Client: How does a minibinder grip a site where greasy side chains lie among polar rings and exposed backbone? My target is a DUF7907 domain-containing protein from Pleosporales.

Target: MKTILAILALSAIGACQEDQKSSPLFQLMIESSNSTLNGTVLGACHQGAVTEGFCYTGKDVAEPPSWSTSFYFNVSSSAEDDIDKQGTIGWTLHGGNFNLTSSMSDLSYDPTSNLAHPIISAGANKYSGNIYFGSCGHLYIADYTDDTTDPATYLNPPAKLENWYICLTRWSYLYWSLVWKVGTKGEPQNPTCQKVRVKRVFNQLASS

Starting binder: GPIIYKLDNLEELKKVLKKIKLPDKFKKEIIEAAKNGKKEKLFTYKNGKKVLEIAVFRDDGKIVLVVYEVSPEEQ

The predicted pose of the binder on its target:
Amino acid sequence: MKTILAILALSAIGACQEDQKSSPLFQLMIESSNSTLNGTVLGACHQGAVTEGFCYTGKDVAEPPSWSTSFYFNVSSSAEDDIDKQGTIGWTLHGGNFNLTSSMSDLSYDPTSNLAHPIISAGANKYSGNIYFGSCGHLYIADYTDDTTDPATYLNPPAKLENWYICLTRWSYLYWSLVWKVGTKGEPQNPTCQKVRVKRVFNQLASS
Amino acid sequence: GPIIYKLDNLEELKKVLKKIKLPDKFKKEIIEAAKNGKKEKLFTYKNGKKVLEIAVFRDDGKIVLVVYEVSPEEQ
Repeated sequence: MKTILAILALSAIGACQEDQKSSPLFQLMIESSNSTLNGTVLGACHQGAVTEGFCYTGKDVAEPPSWSTSFYFNVSSSAEDDIDKQGTIGWTLHGGNFNLTSSMSDLSYDPTSNLAHPIISAGANKYSGNIYFGSCGHLYIADYTDDTTDPATYLNPPAKLENWYICLTRWSYLYWSLVWKVGTKGEPQNPTCQKVRVKRVFNQLASS
Repeated sequence: GPIIYKLDNLEELKKVLKKIKLPDKFKKEIIEAAKNGKKEKLFTYKNGKKVLEIAVFRDDGKIVLVVYEVSPEEQ
């Protein structure tokens, strides 16, 4: 029975269900053609004291969320009144007696790599950020200049880029990590990289 | 999870550091970082087969000390 799959695929592409919010917290689900990755969630992974990456967990999005896989969104103070709000991803570091607020900072670049790392840290500025979730919940960065053309062109509205990959990399420690491929053309230099999309899926509160 | 201390002053910090098995040199560096009230300072120290990762920084006038005990096999 393959005809039902084709209809459902068209429905999923053409329309997304409204995010059902019962909590400000969400998981970040991987979408991929690789069935091992697809439908699993990212979690904060230790990259140093008060510093985390976003890492493949192998946990299905339907499993109960944990502290490591629960994120929230901080709207930037410069965000405009539009459908997609500019901001940053927040995460709570849970300690024994206290918790710390952490936020995703600007991407971490290495000039000898074409990968940049999204990094969470305590004390990062939660009032400024340059990431978005689209109407279907997909994580993206806005691009205002298309420099793949001759000459380069100004983009208005900006392009919604989803240059996300899962790669075996080391920022401080080795993980299968979410990374950003720099530029819109070419492939990651790291041969382990697999192209993904990242979708926000809001956590559900227990029903009474 | 890490142990997080939110401390009012340097004397409280010194008391907490006495309970942590670290060389005196690292304790002095942590205290100096807290005195300056600047950017967070990160330290890594092996204690036997365990690794301690320590951050100290100021947040809302408080001294925040974060102590991780991590496994060498995971690092």

Consultant: In general, by covering nonpolar surface while giving buried polar groups hydrogen-bond partners. All effects here are judged at the interface of computed structures, not measured. The best design so far is the parent.

Client: Binder F57, in strand 3, rests against target A122. How would you categorise F57L?

Consultant: Affinity-enhancing, by prediction. Leucine keeps that contact, so the contacts don't explain the gain; perhaps it fits more easily than a rigid ring. This becomes the parent.

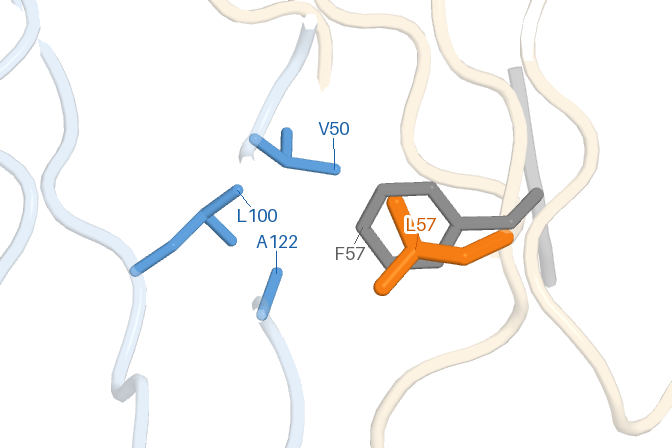
F57L near target V50, L100 and A122, with the old side chain gray, the new orange and target residues blue. In every panel, a dashed line is a polar contact in that particular model; a bond that most other predictions lack is treated as absent in the text.

Client: Binder E40 has no steady partner, and loop residue Q75 grazes target R170 and Y173. Should I worry about E40D/Q75V?

Consultant: No, it seems to leave predicted binding alone. D40 stays unengaged and V75 meets Y173, apparently to little benefit. The parent stays.

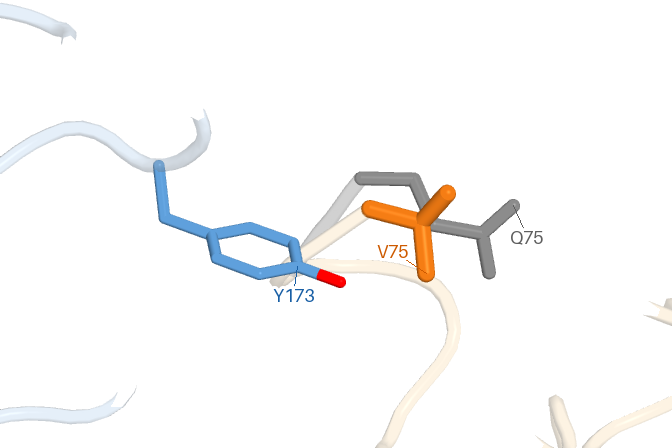
Q75V beside target Y173.

Client: Binder K6 touches target F98 and hydrogen-bonds to N99's backbone. Binder E53, in strand 3, touches G48 and hydrogen-bonds to H46, Y173 and A49's backbone. With K6R/E53P, do we lose affinity?

Consultant: Yes, predicted affinity falls sharply, and no reliable pose emerges. Proline cannot supply glutamate's hydrogen bonds and may distort the strand, though R6 could contribute.

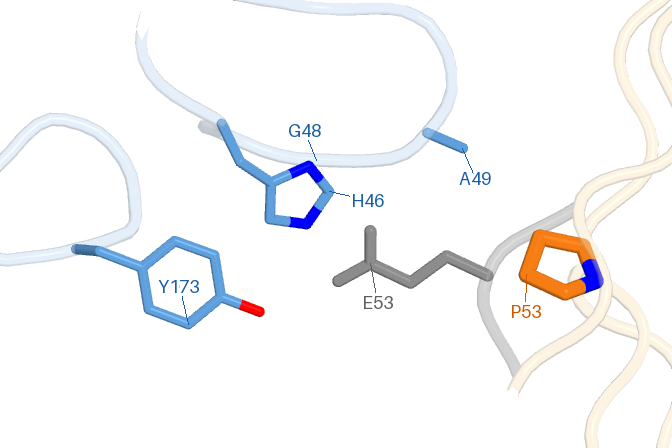
E53P with target H46, G48, A49 and Y173.

Client: Categorise L57F/Y68D. Binder L57 touches target A122; Y68, in strand 4, lies against H46 and A49 and hydrogen-bonds to V50's backbone.

Consultant: Affinity-reducing in the model, with a shifted pose. F57 touches A122 and G123, while D68 only brushes H46. Aspartate probably lacks the ring's reach and surface, but undoing F57L may also cost.

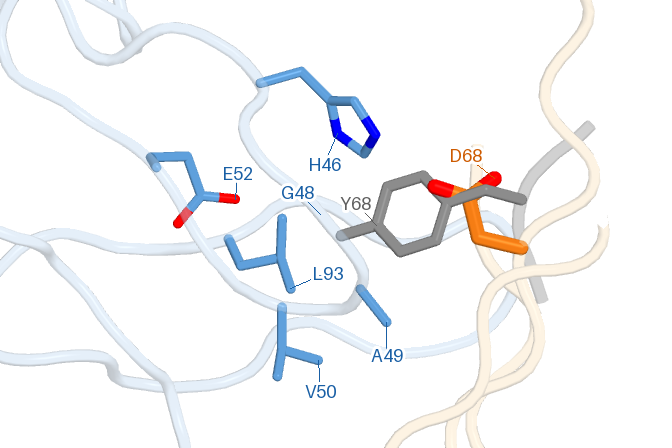
Y68D near target H46, A49 and V50.

Client: Binder P2, in a loop, touches target L93 and shares a backbone hydrogen bond with G96. E53 bridges H46 and Y173. Might P2L/E53F wreck binding?

Consultant: Yes, binding is predicted to worsen greatly, with no dependable placement. Phenylalanine brings bulk without hydrogen bonding, a likely mismatch, though L2's share is unknown.

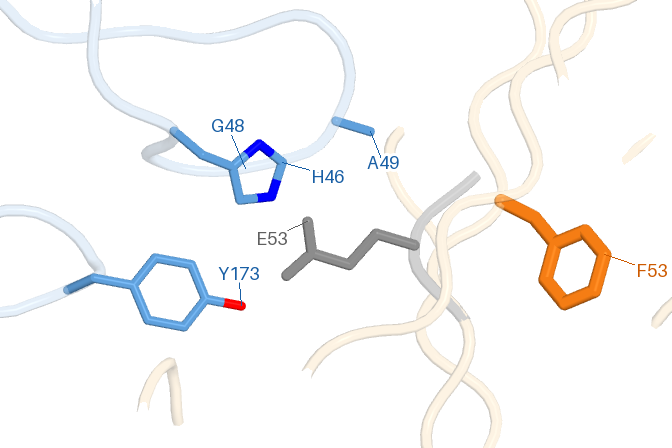
E53F laid onto the parent's pose, near target H46, A49 and Y173.

Client: Binder K6, in strand 1, contacts target F98 and N99's backbone; V70, in strand 4, skims H46 and Y173. Does K6P/V70I cost affinity?

Consultant: No, we gain it, by prediction. P6 keeps F98 and I70 settles against H46, although K6's hydrogen bond and P2's bond to G96 disappear. Better nonpolar fit may compensate, but neither change is isolated. Both enter the parent.

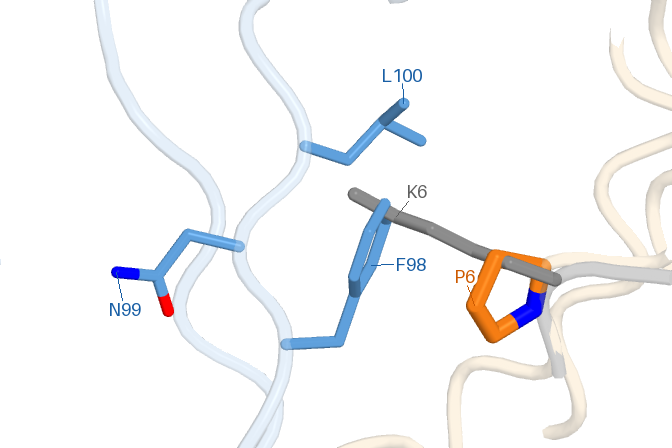
K6P with target F98, N99 and L100.

Client: Binder L42, in strand 2, covers target A49, whose backbone hydrogen-bonds to E53. Which category is L42M/E53S?

Consultant: Strongly affinity-reducing in the prediction, which finds no convincing complex. Serine is polar, but probably too short to span H46, Y173 and A49. Methionine's effect cannot be separated.

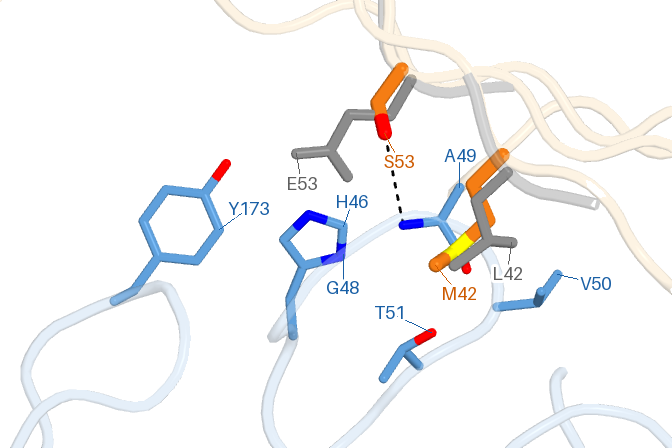
L42M/E53S near target H46, A49, V50 and Y173.

Client: Binder E40 now grazes target V50, T51, S121 and A122, and E53 retains its hydrogen bonds. Is E40L/E53Q cause for worry?

Consultant: Yes, predicted binding is much worse and the pose uncertain. Glutamine has glutamate's length, but is neutral and swaps an acceptor oxygen for a donor group. That suggests the carboxylate itself matters, unless L40 is responsible.

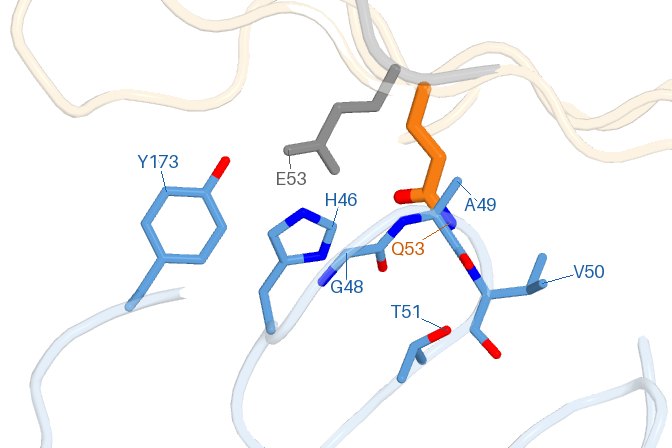
E53Q laid onto the parent's pose, near target H46, A49 and Y173.

Client: Binder V66, in strand 4, sits against target V50. If we make V66A, do we lose affinity?

Consultant: No, predicted affinity is about the same. Alanine hardly reaches V50, so that contact seems to contribute little. The parent keeps valine.

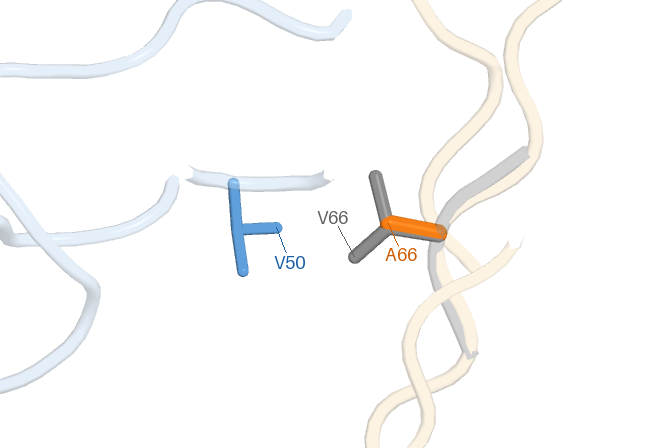
V66A beside target V50, with the old binder laid onto the new pose.

Client: Categorise Y68H/I70A. Both binder residues touch target H46, and Y68 also engages A49 and V50's backbone.

Consultant: Affinity-reducing, as modelled. H68 keeps H46 but loses A49 and the hydrogen bond, while A70 merely brushes Y173. Binder E74 picks up H46, yet the smaller pair probably leaves this patch poorly covered.

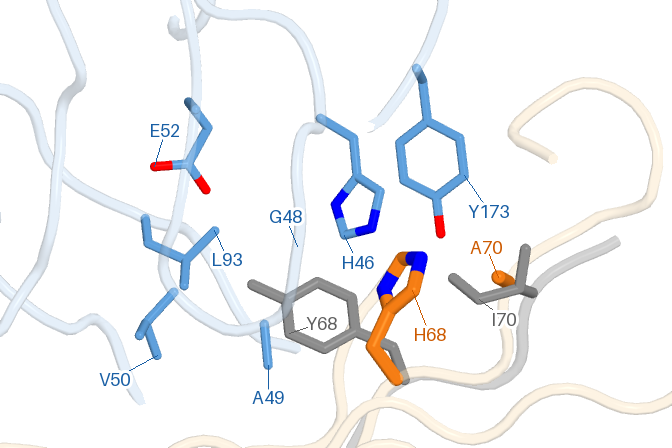
Y68H/I70A near target H46, A49, V50 and Y173.

Client: Binder D59, in strand 3, scarcely reaches target L100, and I70 leans on H46. Should D59R/I70Y worry me?

Consultant: Yes, binding is predicted to worsen. R59 hydrogen-bonds to T101 and the backbones of T101 and A122, and Y70 to Y173. However, position 70 loses H46 and binder E53 loses G48. The new bonds may not repay the lost packing.

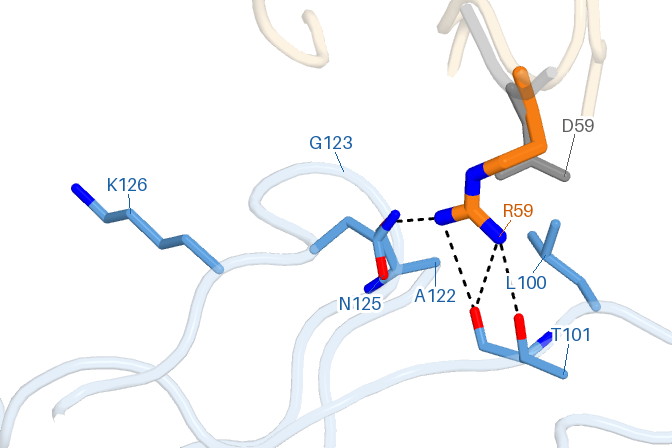
D59R near target L100, T101 and A122.

Client: Binder A55, in strand 3, nestles against target A49 and V50; loop residue E74 has no lasting contact. Do we lose affinity with A55I/E74R?

Consultant: Yes, computed affinity drops steeply, without a trustworthy pose. Branched isoleucine may crowd a space suited to a methyl group, though the charge reversal could also matter.

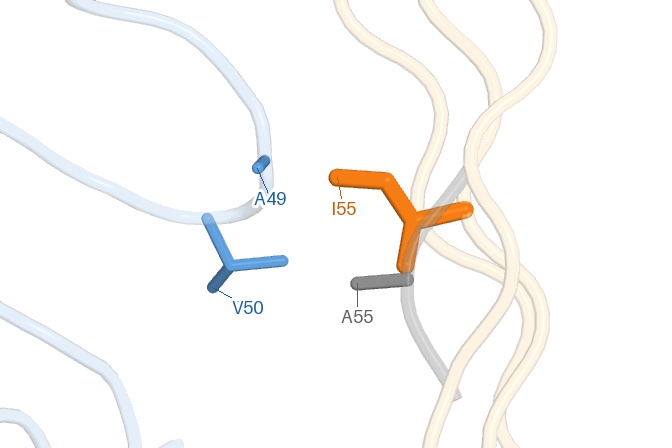
A55I beside target A49 and V50.

Client: Binder E53 and Y68 both contact target H46 and A49, and Y68 hydrogen-bonds to V50's backbone. How does E53R/Y68F classify?

Consultant: Heavily affinity-reducing, by prediction, with no settled binding mode. Arginine puts a positive donor where an acceptor was, and phenylalanine lacks tyrosine's hydroxyl. Either could hurt.

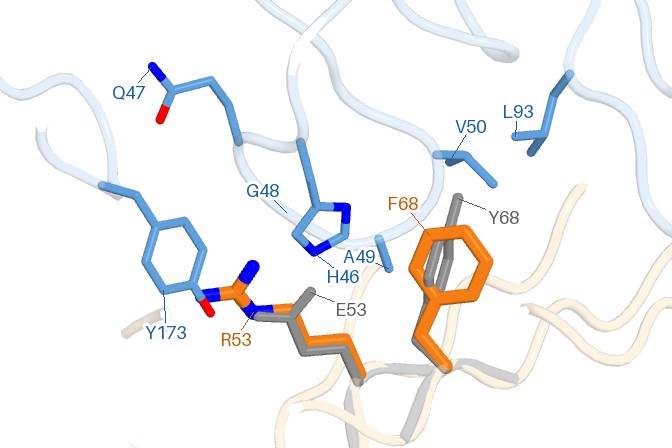
E53R/Y68F laid onto the parent's pose, near target H46, A49, V50 and Y173.

Client: Binder P2 touches target L93, and E53 links H46, Y173 and A49. I'm worried about P2G/E53L. Should I be?

Consultant: Yes, predicted binding deteriorates badly and no credible pose remains. Leucine cannot hydrogen-bond through its side chain, and glycine may loosen the loop.

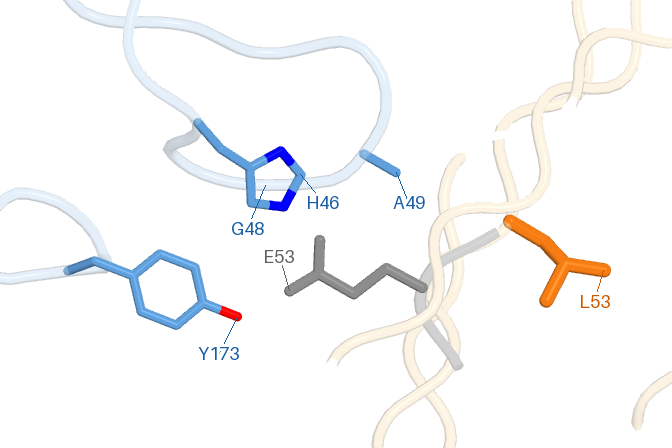
E53L laid onto the parent's pose, near target H46, A49 and Y173.

Client: Binder K50, in strand 3, has no steady partner, and D59 just grazes target L100. Does K50T/D59Q lose affinity?

Consultant: No, the model has us gaining it. T50 stays unengaged, while Q59 lies against F98 and L100 and hydrogen-bonds to the backbones of N99 and T101. Binder V64 gains F98 and I70 gains Y173, though A55 loses A49. Glutamine's reach and neutral amide plausibly suit this stretch, but T50 may help indirectly. This is the new parent.

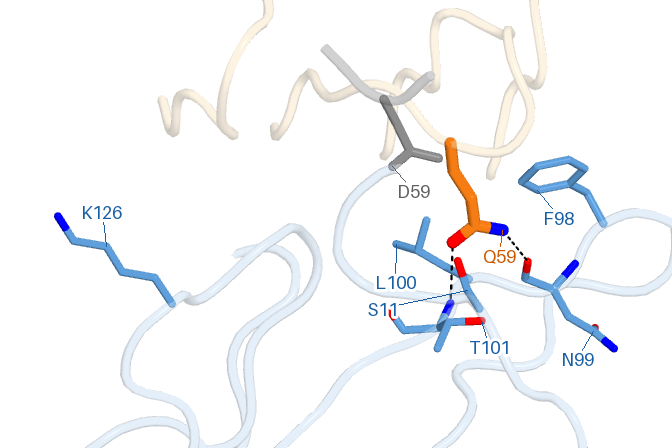
D59Q with target F98, N99, L100 and T101.

Client: Binder K28, in helix 2, and K41, in strand 2, make no steady target contact. Categorise K28E/K41T.

Consultant: Affinity-reducing in the calculation. Neither replacement engages the target, yet Q59 loses F98 and its bond to N99. The effect looks indirect, perhaps through charge or the binder's shape.

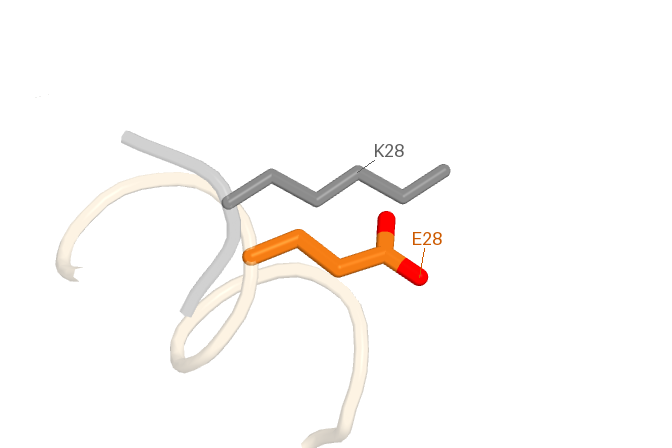
K28E, with no target residue close enough to draw.

Client: Binder L42 rests on target A49, and I70 spans H46 and Y173. Could L42H/I70V wreck binding?

Consultant: Yes, it is predicted to be far weaker. H42 only skims A49, V50 and T51, V70 keeps Y173 but loses H46, and Q59 again loses F98 and N99. Thinner nonpolar cover is a plausible cause, though the two changes cannot be disentangled.

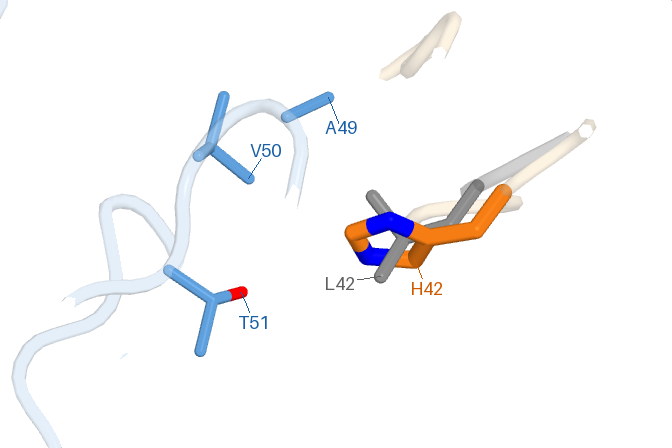
L42H near target A49, V50 and T51.

Client: Which design comes out best overall?

Consultant: The one carrying K6P/K50T/F57L/D59Q/V70I. Its predicted binding is far better than the starting binder's, with a confidently modelled interface.

Final binder: GPIIYPLDNLEELKKVLKKIKLPDKFKKEIIEAAKNGKKEKLFTYKNGKTVLEIAVLRQDGKIVLVVYEISPEEQ

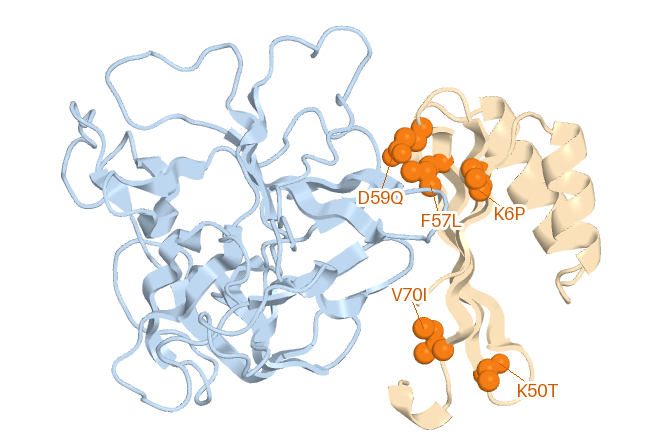
The final complex, target pale blue and binder pale orange, with side chains that differ from the start as orange spheres.

Client: So what does this target want?

Consultant: The predictions favor glutamate at binder position 53, hydrogen-bonding to target H46, Y173 and A49's backbone. Every mutant replacing it fares far worse, although each carries a second change. Around it they favor nonpolar L42 against A49, small A55 against V50, Y68 with both ring and hydroxyl, and I70 across H46 and Y173.

Elsewhere they favor leucine over phenylalanine at binder 57, beside target L100 and A122, and Q59 bonding to the backbones of N99 and T101. Binder P2, I4, P6 and V64 provide nonpolar cover for target L93 and F98, while position 66 tolerates alanine.

With the caution that most changes come in pairs, the predictions argue against replacing E53, enlarging A55, shrinking Y68 or I70, making L42 polar, or assuming that residues without target contacts are free to change.